Engineer: A helical leucine, met by several heavy-chain side chains, marks the site on our target, a helix-turn-helix transcriptional regulator from the Terrabacteria group.

The target sequence is: MRTLVHPERDQLQLTTILAALSDPIRLRLIRELALAGEMPCGEFASPVAKSTMSHHVRTLREAGVLRVRLQGTQRRLSLRSEDLDARFPGLLSAVLQADASVEDSARSIEPEPREGEEGGMA

The starting antibody Fv is: VH: QVQLLESGAELARPGASVKLSCKASGYFSPNDPTQWVRQRPGQGLEWIGAINIGLGLARYSQKFKGKATLTADTSSSTASMQLSSLASEDSAVYYCARGKNVLDYWGQGTSVTVSS VL: DIQMTQSPSSLSASLGGKVTITCKANQDIIDDLAWYQHKPGKGPRLLIYYADKLRSGISSRFSGSGSGRDYSFSISNLEPEDAATYYCLQTVSRQYTFGGGTKLEIK

The predicted pose of the binder on its target:
């Protein structure tokens, strides 16, 4: 049985987190989680294949940006906002507020047509 | 205990704007979304949108884009909703709610009455 | 958009009885469904979350079941305070949707 690895709060590293945040798909996922609280992995609209999405989720989880909680056969995603704020005050807010301003420019990523899936996310 | 304290009743004329507020008392996480819901007289509940107070990010129901504007004041832990261009169909009770993953804690509701 | 069809829109029942209310989604909502009680002059109260989980502090007379698109909510041993309007809510999508509501009267 595989156990999902989440770094502890005091193991969070700034450069790892900044690298995890420097991707438009991952920023969109984080913004959706900030507004939903927790959501099933398969509900994120994405222009990329499911295997690529699993990679994005793993990158964020291993950096300590999000938590994956297992519920039955579903993986549920949530932000580790409290841990990020404790270690790096204001970082997540600044990044997401800057990204939200870009959304006002009418530039958006169109979702790909859904492929049949309840996929395993990482 | 978490309690959500909503602002008082509003009486407004058509075309005006009102601003409703929702403040958590007791323990709360600024990163839990605050949701807004309305109920018109004799109607069911309608979801309006959500805001993350700590991050200042908002999302809206498509029906309420252009009608509702959600804002937050992190220093006072207060979420606000402005309703613009009020019409009689905007007369309703407006609720705020919070909690991880579900709308767990609800305010008492704020009545908005739009009359000519 | 996910649409929730809640049935019935109203019902009457006797004290001590049992009622069942249903919500049907137009697509699989993977158990991301909650049930609320709403009385006039008060905010709604969460009863059931994740389709079948009883909220802490809520009487075990309330129960939920279902999966996929079809969900049910029941109240057993009805008491006078159960007179209220009940709503389901799906939270699986980015556009949350309530059912139309069920008004329960106790006679």
């Amino acid at each position: 049985m595989r156990t999902l690895v989440h770094p502890e709060r005091d193991q969070l590293q700034l450069t790892t987190i900044l690298a995890a945040l420097s991707d438009p798909i991952r920023l969109r996922l984080i913004r959706e989680l900030a507004l939903a609280g927790e959501m099933p992995c398969g509900e994120f609209a994405s222009p990329v294949a499911k295997s690529t999405m699993s990679h994005h989720v793993r990158t964020l989880r291993e950096a300590g940006v999000l938590r994956v909680r297992l519920q039955g056969t579903q993986r549920r995603l949530s932000l580790r906002s409290e841990d990020l704020d404790a270690r790096f005050p204001g970082l997540l807010s600044a990044v997401l507020q800057a990204d939200a301003s870009v959304e006002d420019s009418a530039r958006s990523i169109e979702p790909e047509p859904r492929e049949g899936e309840e996929g395993g996310m990482a | 205990q978490v309690q959500l304290l909503e602002s008082g009743a509003e009486l407004a004329r058509p075309g005006a704007s009102v601003k409703l507020s929702c403040k958590a008392s007791g323990y709360f996480s600024p990163n839990d979304p605050t949701q807004w819901v309305r109920q018109r007289p004799g109607q069911g509940l309608e979801w309006i949108g959500a805001i993350n107070i700590g991050l200042g990010l908002a999302r809206y129901s498509q029906k309420f884009k252009g009608k509702a504007t959600l804002t937050a004041d992190t220093s006072s832990s207060t979420a606000s909703m402005q309703l613009s261009s009020l019409a009689s169909e905007d007369s309703a009770v407006y609720y705020c709610a919070r909690g991880k993953n579900v709308l767990d804690y609800w305010g008492q509701g704020t009545s908005v009455t739009v009359s000519s | 958009d996910i649409q929730m069809t809640q049935s019935p829109s109203s019902l009457s029942a006797s004290l001590g009885g049992k009622v069942t209310i249903t919500c049907k989604a137009n697509q699989d909502i993977i158990d991301d469904l909650a049930w609320y009680q709403h009385k006039p002059g008060k905010g709604p109260r969460l009863l059931i979350y994740y389709a079948d989980k009883l909220r802490s502090g809520i009487s075990s007379r309330f129960s939920g079941s279902g999966s996929g698109r079809d969900y049910s909510f029941s109240i057993s041993n009805l008491e006078p305070e159960d007179a209220a309007t009940y709503y389901c809510l799906q939270t699986v999508s980015r556009q949350y949707t309530f059912g139309g509501g069920t008004k329960l009267e106790i006679k």

Analyst: Every structure and binding outcome here is computed, not measured. Numbering runs sequentially along each chain. Antibody residues are labelled heavy or light, and the rest, like that leucine, L35, are the target's.

Engineer: Heavy G54 grazes S93, heavy G56 grazes Q97, and light I30 rests on P40. Would a mutant with heavy G54H, heavy G56L and light I30L be preferred?

Analyst: Yes, it is predicted to bind better and becomes the current lead. The pose shifts, and heavy L56's backbone hydrogen-bonds to Q97. Heavy H54 finds no steady partner and light L30 only brushes E43, but heavy P30 and heavy N31 gain contacts with E82 and L79, respectively. Repositioning may explain the gain, with no substitution isolated.

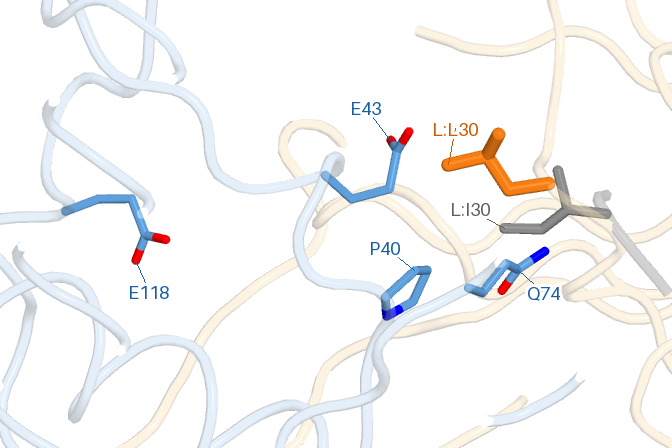
Light I30L near P40 and E43, with the old side chain gray, the new one orange and target residues blue. Here and below, any dashes link polar atoms that lie close in one sampled model; only those that persist from model to model count as bonds in the text.

Engineer: Heavy L57, in CDR-H2, lies against R31, L35 and L96. What's the binding outcome of heavy L57V?

Analyst: A predicted improvement, so it carries forward. Valine keeps the L35 contact, and later models also show it reaching R31 and L96. A shorter hydrophobic side chain may fit this patch more comfortably.

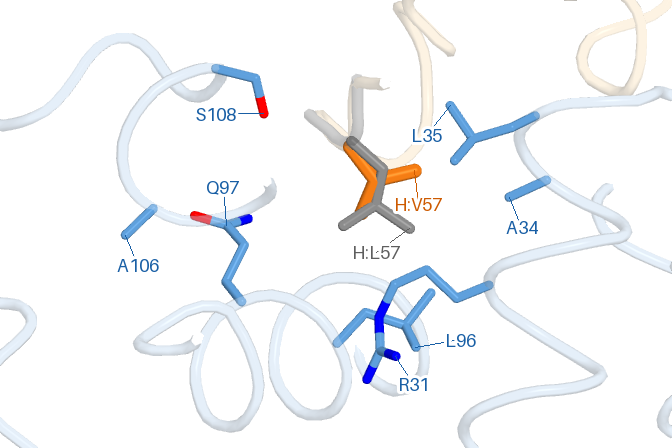
Heavy L57V with R31, L35 and L96.

Engineer: Heavy N101, in CDR-H3, now has no stable contact. Does heavy N101G enhance binding?

Analyst: Yes, in the prediction, and it joins the current lead. The pose moves, heavy Y27 loses its hydrogen bond to E82, and the glycine bonds backbone to backbone with A36. Dropping the side chain probably lets the loop approach more closely.

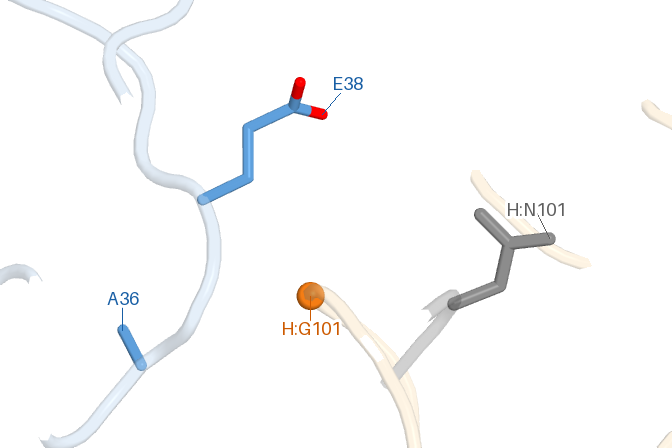
Heavy N101G near A36 and E38, with the old binder laid onto the new pose.

Engineer: Heavy V57 meets R31, L35 and L96, heavy A58 skims L35, and light R94 touches A106 and salt-bridges E32. How would heavy V57F, heavy A58L and light R94E change engagement?

Analyst: They greatly weaken predicted engagement. Heavy F57 adds A34, heavy L58 reaches S108 and I109, and light E94 pairs with R31. However, the pose shifts, separating heavy N52 from A34 and heavy L55 from S93. Extra bulk may unseat CDR-H2, though the charge reversal could also contribute.

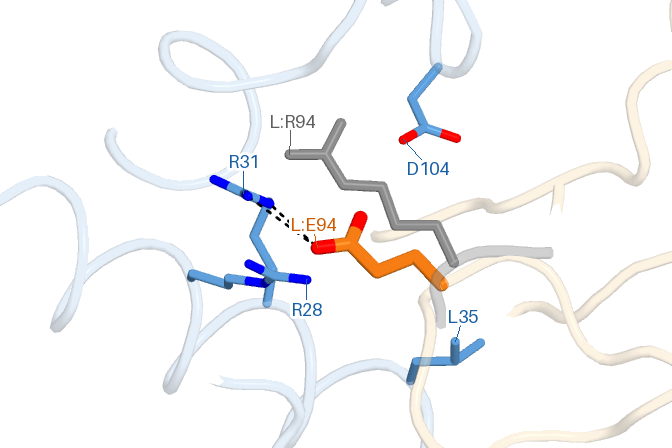
Light R94E near R31 and L35, with the old binder laid onto the new pose.

Engineer: Heavy L56 brushes Q97, and heavy K100 sits near the like-charged R67. Light L30 contacts P40 and E43, with a backbone hydrogen bond to R76. Would heavy L56G, heavy K100D and light L30P beat the current lead?

Analyst: No, the current lead is predicted to bind better. Heavy G56 and heavy D100 make only glancing contacts, and light P30 keeps just E43. In the shifted pose, light D32 loses its R76 salt bridge and light Y50 its E38 hydrogen bond. Those losses may outweigh any relief of repulsion.

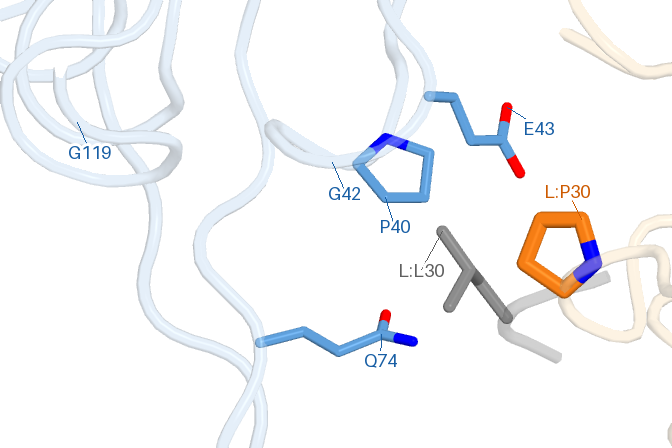
Light L30P with P40 and E43.

Engineer: With heavy L56 still just skimming Q97, what comes of heavy L56N alone?

Analyst: No meaningful shift in predicted binding, so leucine stays. Asparagine hydrogen-bonds to Q97 through its backbone, which suggests the side chain matters little here.

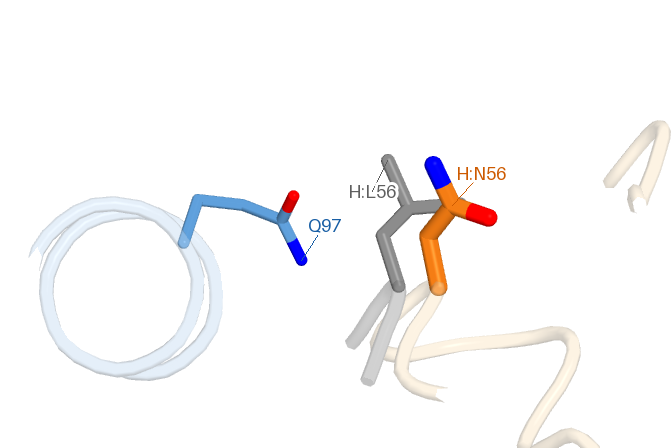
Heavy L56N beside Q97.

Engineer: Light Y50, in CDR-L2, hydrogen-bonds to E38 and leans on R76. Does light Y50W enhance binding?

Analyst: No, predicted binding is essentially unaltered, and tyrosine stays. The pose adjusts, with tryptophan lying against Q71 and R76. Its broader ring may compensate for the lost hydrogen bond.

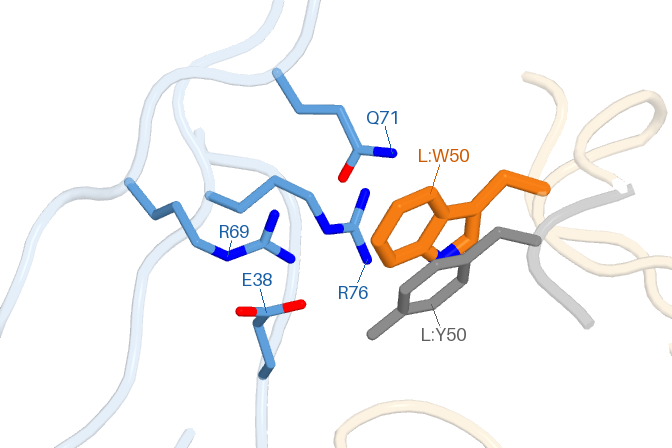
Light Y50W among E38, Q71 and R76.

Engineer: Heavy P33, in CDR-H1, covers L35, A36 and G37. Light D28 has no steady partner, while light R94 meets E32 and A106. How would heavy P33E, light D28T and light R94V affect engagement?

Analyst: Predicted engagement falls sharply. No reliable pose emerges, so the new contacts are unknown. Putting a charge against that uncharged patch is a plausible cause, but it isn't isolated.

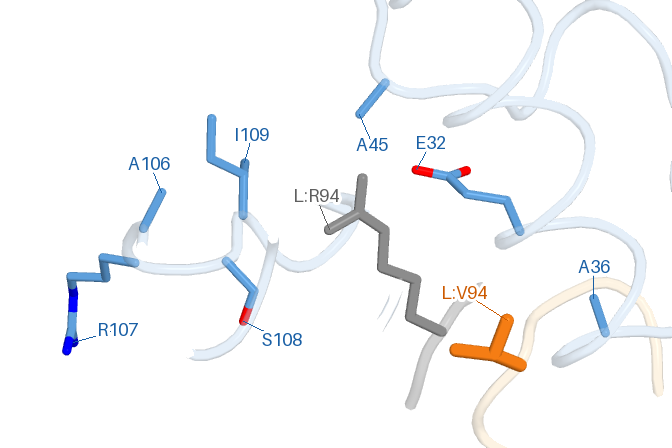
Light R94V with E32 and A106.

Engineer: Light L30, in CDR-L1, still contacts P40, E43 and R76. Would light L30D be preferred?

Analyst: No, neither is predicted to bind better, so leucine remains. Aspartate touches E43 despite their shared charge. The contacts don't explain this tolerance.

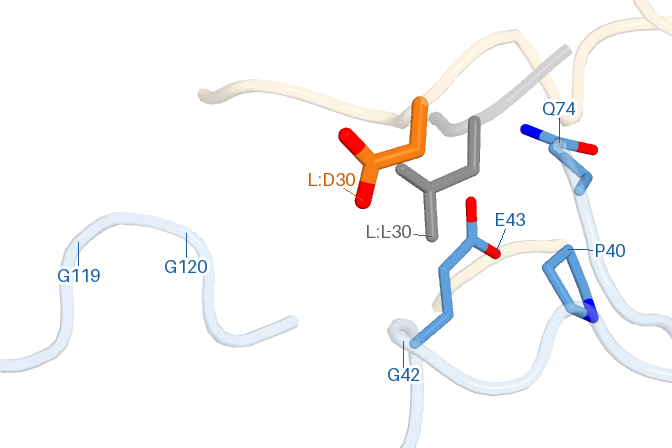
Light L30D near P40 and E43.

Engineer: Heavy L55 nestles against L92, S93 and L96, light V92 meets P40 and E43, and light R94 pairs with E32. What's the outcome of heavy L55E, light V92F and light R94A?

Analyst: A large predicted reduction. Heavy E55 hydrogen-bonds to S81, S93 and Q97, but puts its charge beside leucines and the acidic D85. Light F92 moves to A45, light A94 hardly reaches E32, and the shifted pose breaks light D32's salt bridge with R76. The new hydrogen bonds probably cannot repay these combined costs.

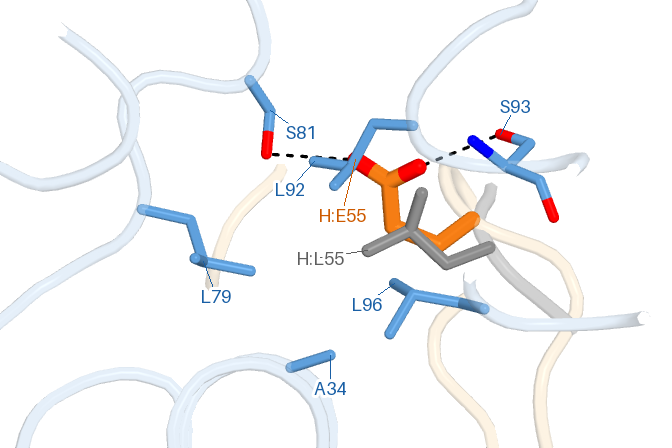
Heavy L55E among S81, L92, S93 and L96.

Engineer: Heavy P30 has no stable contact now, light K53 grazes Q71, and light Y96 skims L35 and A36. Do heavy P30I, light K53N and light Y96W enhance binding?

Analyst: Yes, predicted binding improves, and all three enter the current lead. Light W96 settles against A36, and heavy Q35 gains a hydrogen bond to L35's backbone. Heavy I30 and light N53 add no contacts. The larger ring may fill a gap, though the credit belongs to the set.

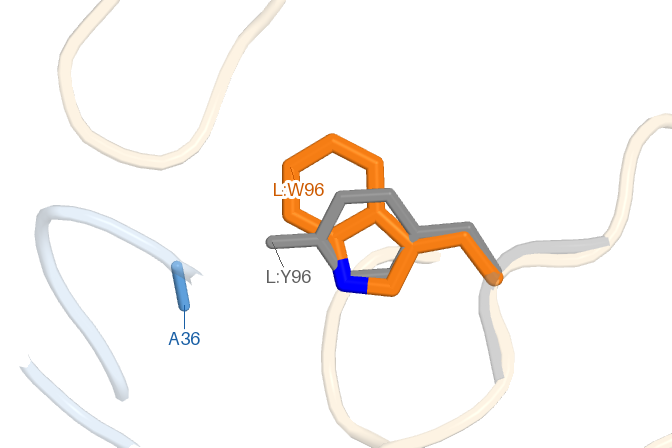
Light Y96W beside A36, with the old binder laid onto the new pose.

Engineer: Heavy K100 lies along G37 and E38, near R67. Light R94 bonds with E32 and A45's backbone, near the like-charged R28, while light Q95 has no steady partner. How would heavy K100R, light R94F and light Q95P change engagement?

Analyst: They leave predicted engagement about the same and aren't kept. The pose shifts, but heavy R100 keeps lysine's neighbours and light P95 stays unengaged. Light F94 rests on L35 and A36, perhaps replacing the salt bridge with hydrophobic contact.

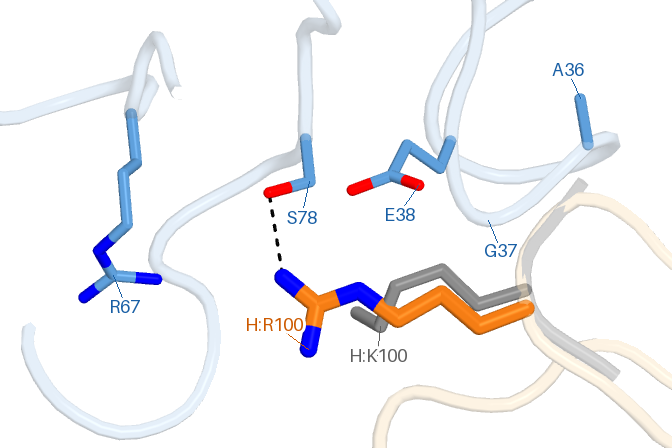
Heavy K100R near G37, E38 and R67.

Engineer: Heavy N31 hydrogen-bonds to S81 and E82, heavy A58 brushes L35 and D104 through A106, and light R94 holds E32 and A45. Would heavy N31D, heavy A58T and light R94F be preferred?

Analyst: No, the prediction is about even, so the current lead stands. In a shifted pose, heavy D31 bonds to S81 but not E82, heavy T58's backbone bonds to R31, and light F94 lies against E32 and A45. Again, the E32 salt bridge looks replaceable.

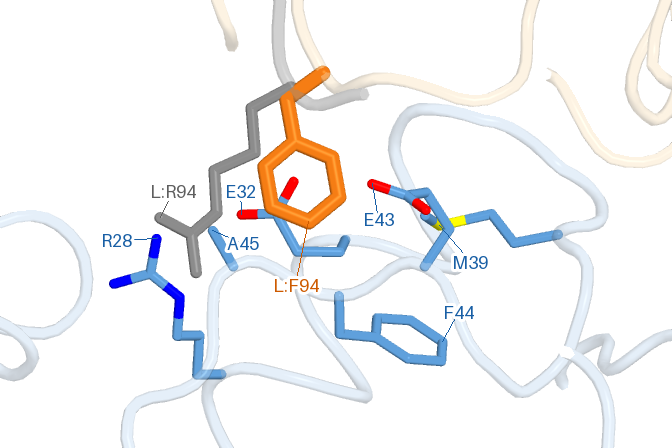
Light R94F with R28, E32 and A45.

Engineer: Heavy N52 hydrogen-bonds to A34's backbone, heavy L56 now contacts A106 and S108, and heavy V57 meets R31, L35 and L96. What comes of heavy N52R, heavy L56N and heavy V57G?

Analyst: A steep predicted reduction, with no trustworthy pose to inspect. Heavy L56N was tolerated earlier, so suspicion falls on arginine crowding A34 or glycine removing hydrophobic contact.

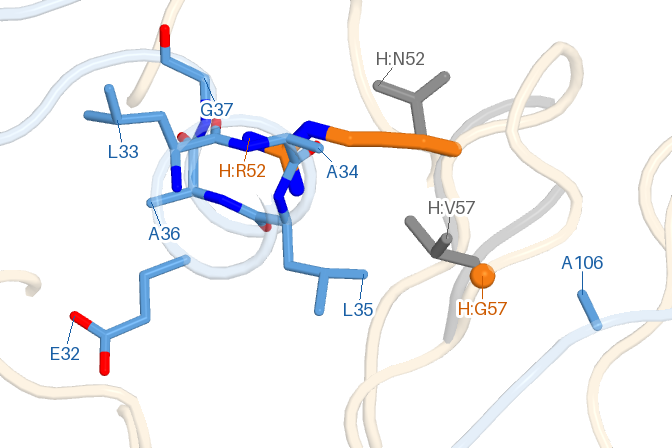
Heavy N52R and heavy V57G near A34 and L35, with the mutant laid onto the earlier design's pose.

Engineer: Which design is best overall?

Analyst: The current lead, carrying heavy P30I, G54H, G56L, L57V and N101G, plus light I30L, K53N and Y96W. It is predicted to bind far better than the start, with a confidently modelled interface.

Its sequence is: VH: QVQLLESGAELARPGASVKLSCKASGYFSINDPTQWVRQRPGQGLEWIGAINIHLLVARYSQKFKGKATLTADTSSSTASMQLSSLASEDSAVYYCARGKGVLDYWGQGTSVTVSS VL: DIQMTQSPSSLSASLGGKVTITCKANQDILDDLAWYQHKPGKGPRLLIYYADNLRSGISSRFSGSGSGRDYSFSISNLEPEDAATYYCLQTVSRQWTFGGGTKLEIK

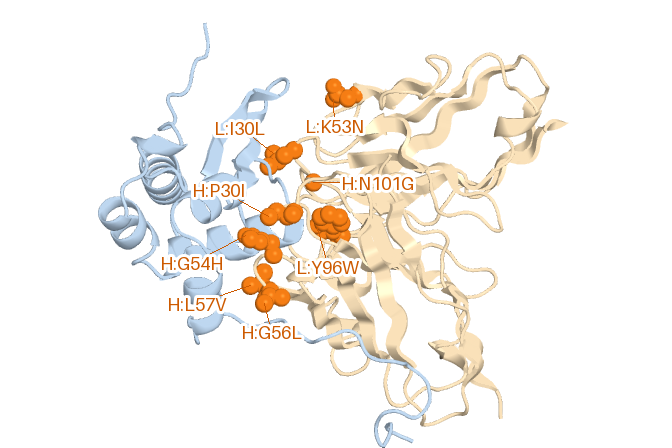
The final complex, with the target pale blue, the binder pale orange and side chains that differ from the start as orange spheres.

Engineer: What does this target want from a binder?

Analyst: The predictions favor a close fit around A34 through G37, using heavy P33, a compact hydrogen-bonding heavy N52, heavy G101 for backbone approach, and probably light W96's broad ring. The L35, L92 and L96 patch suits modest hydrophobic side chains, as in heavy L55 and heavy V57. Around R76, the models favor an acidic light D32 and an aromatic at light 50.

Heavy 56 and light 30 tolerate some polar replacements, and light 94 appears to accept phenylalanine. The combined substitutions, though they cannot assign individual blame, argue against charge at heavy 33, 52 or 55, against either a bulky ring or glycine at heavy 57, and against losing the R76 salt bridge.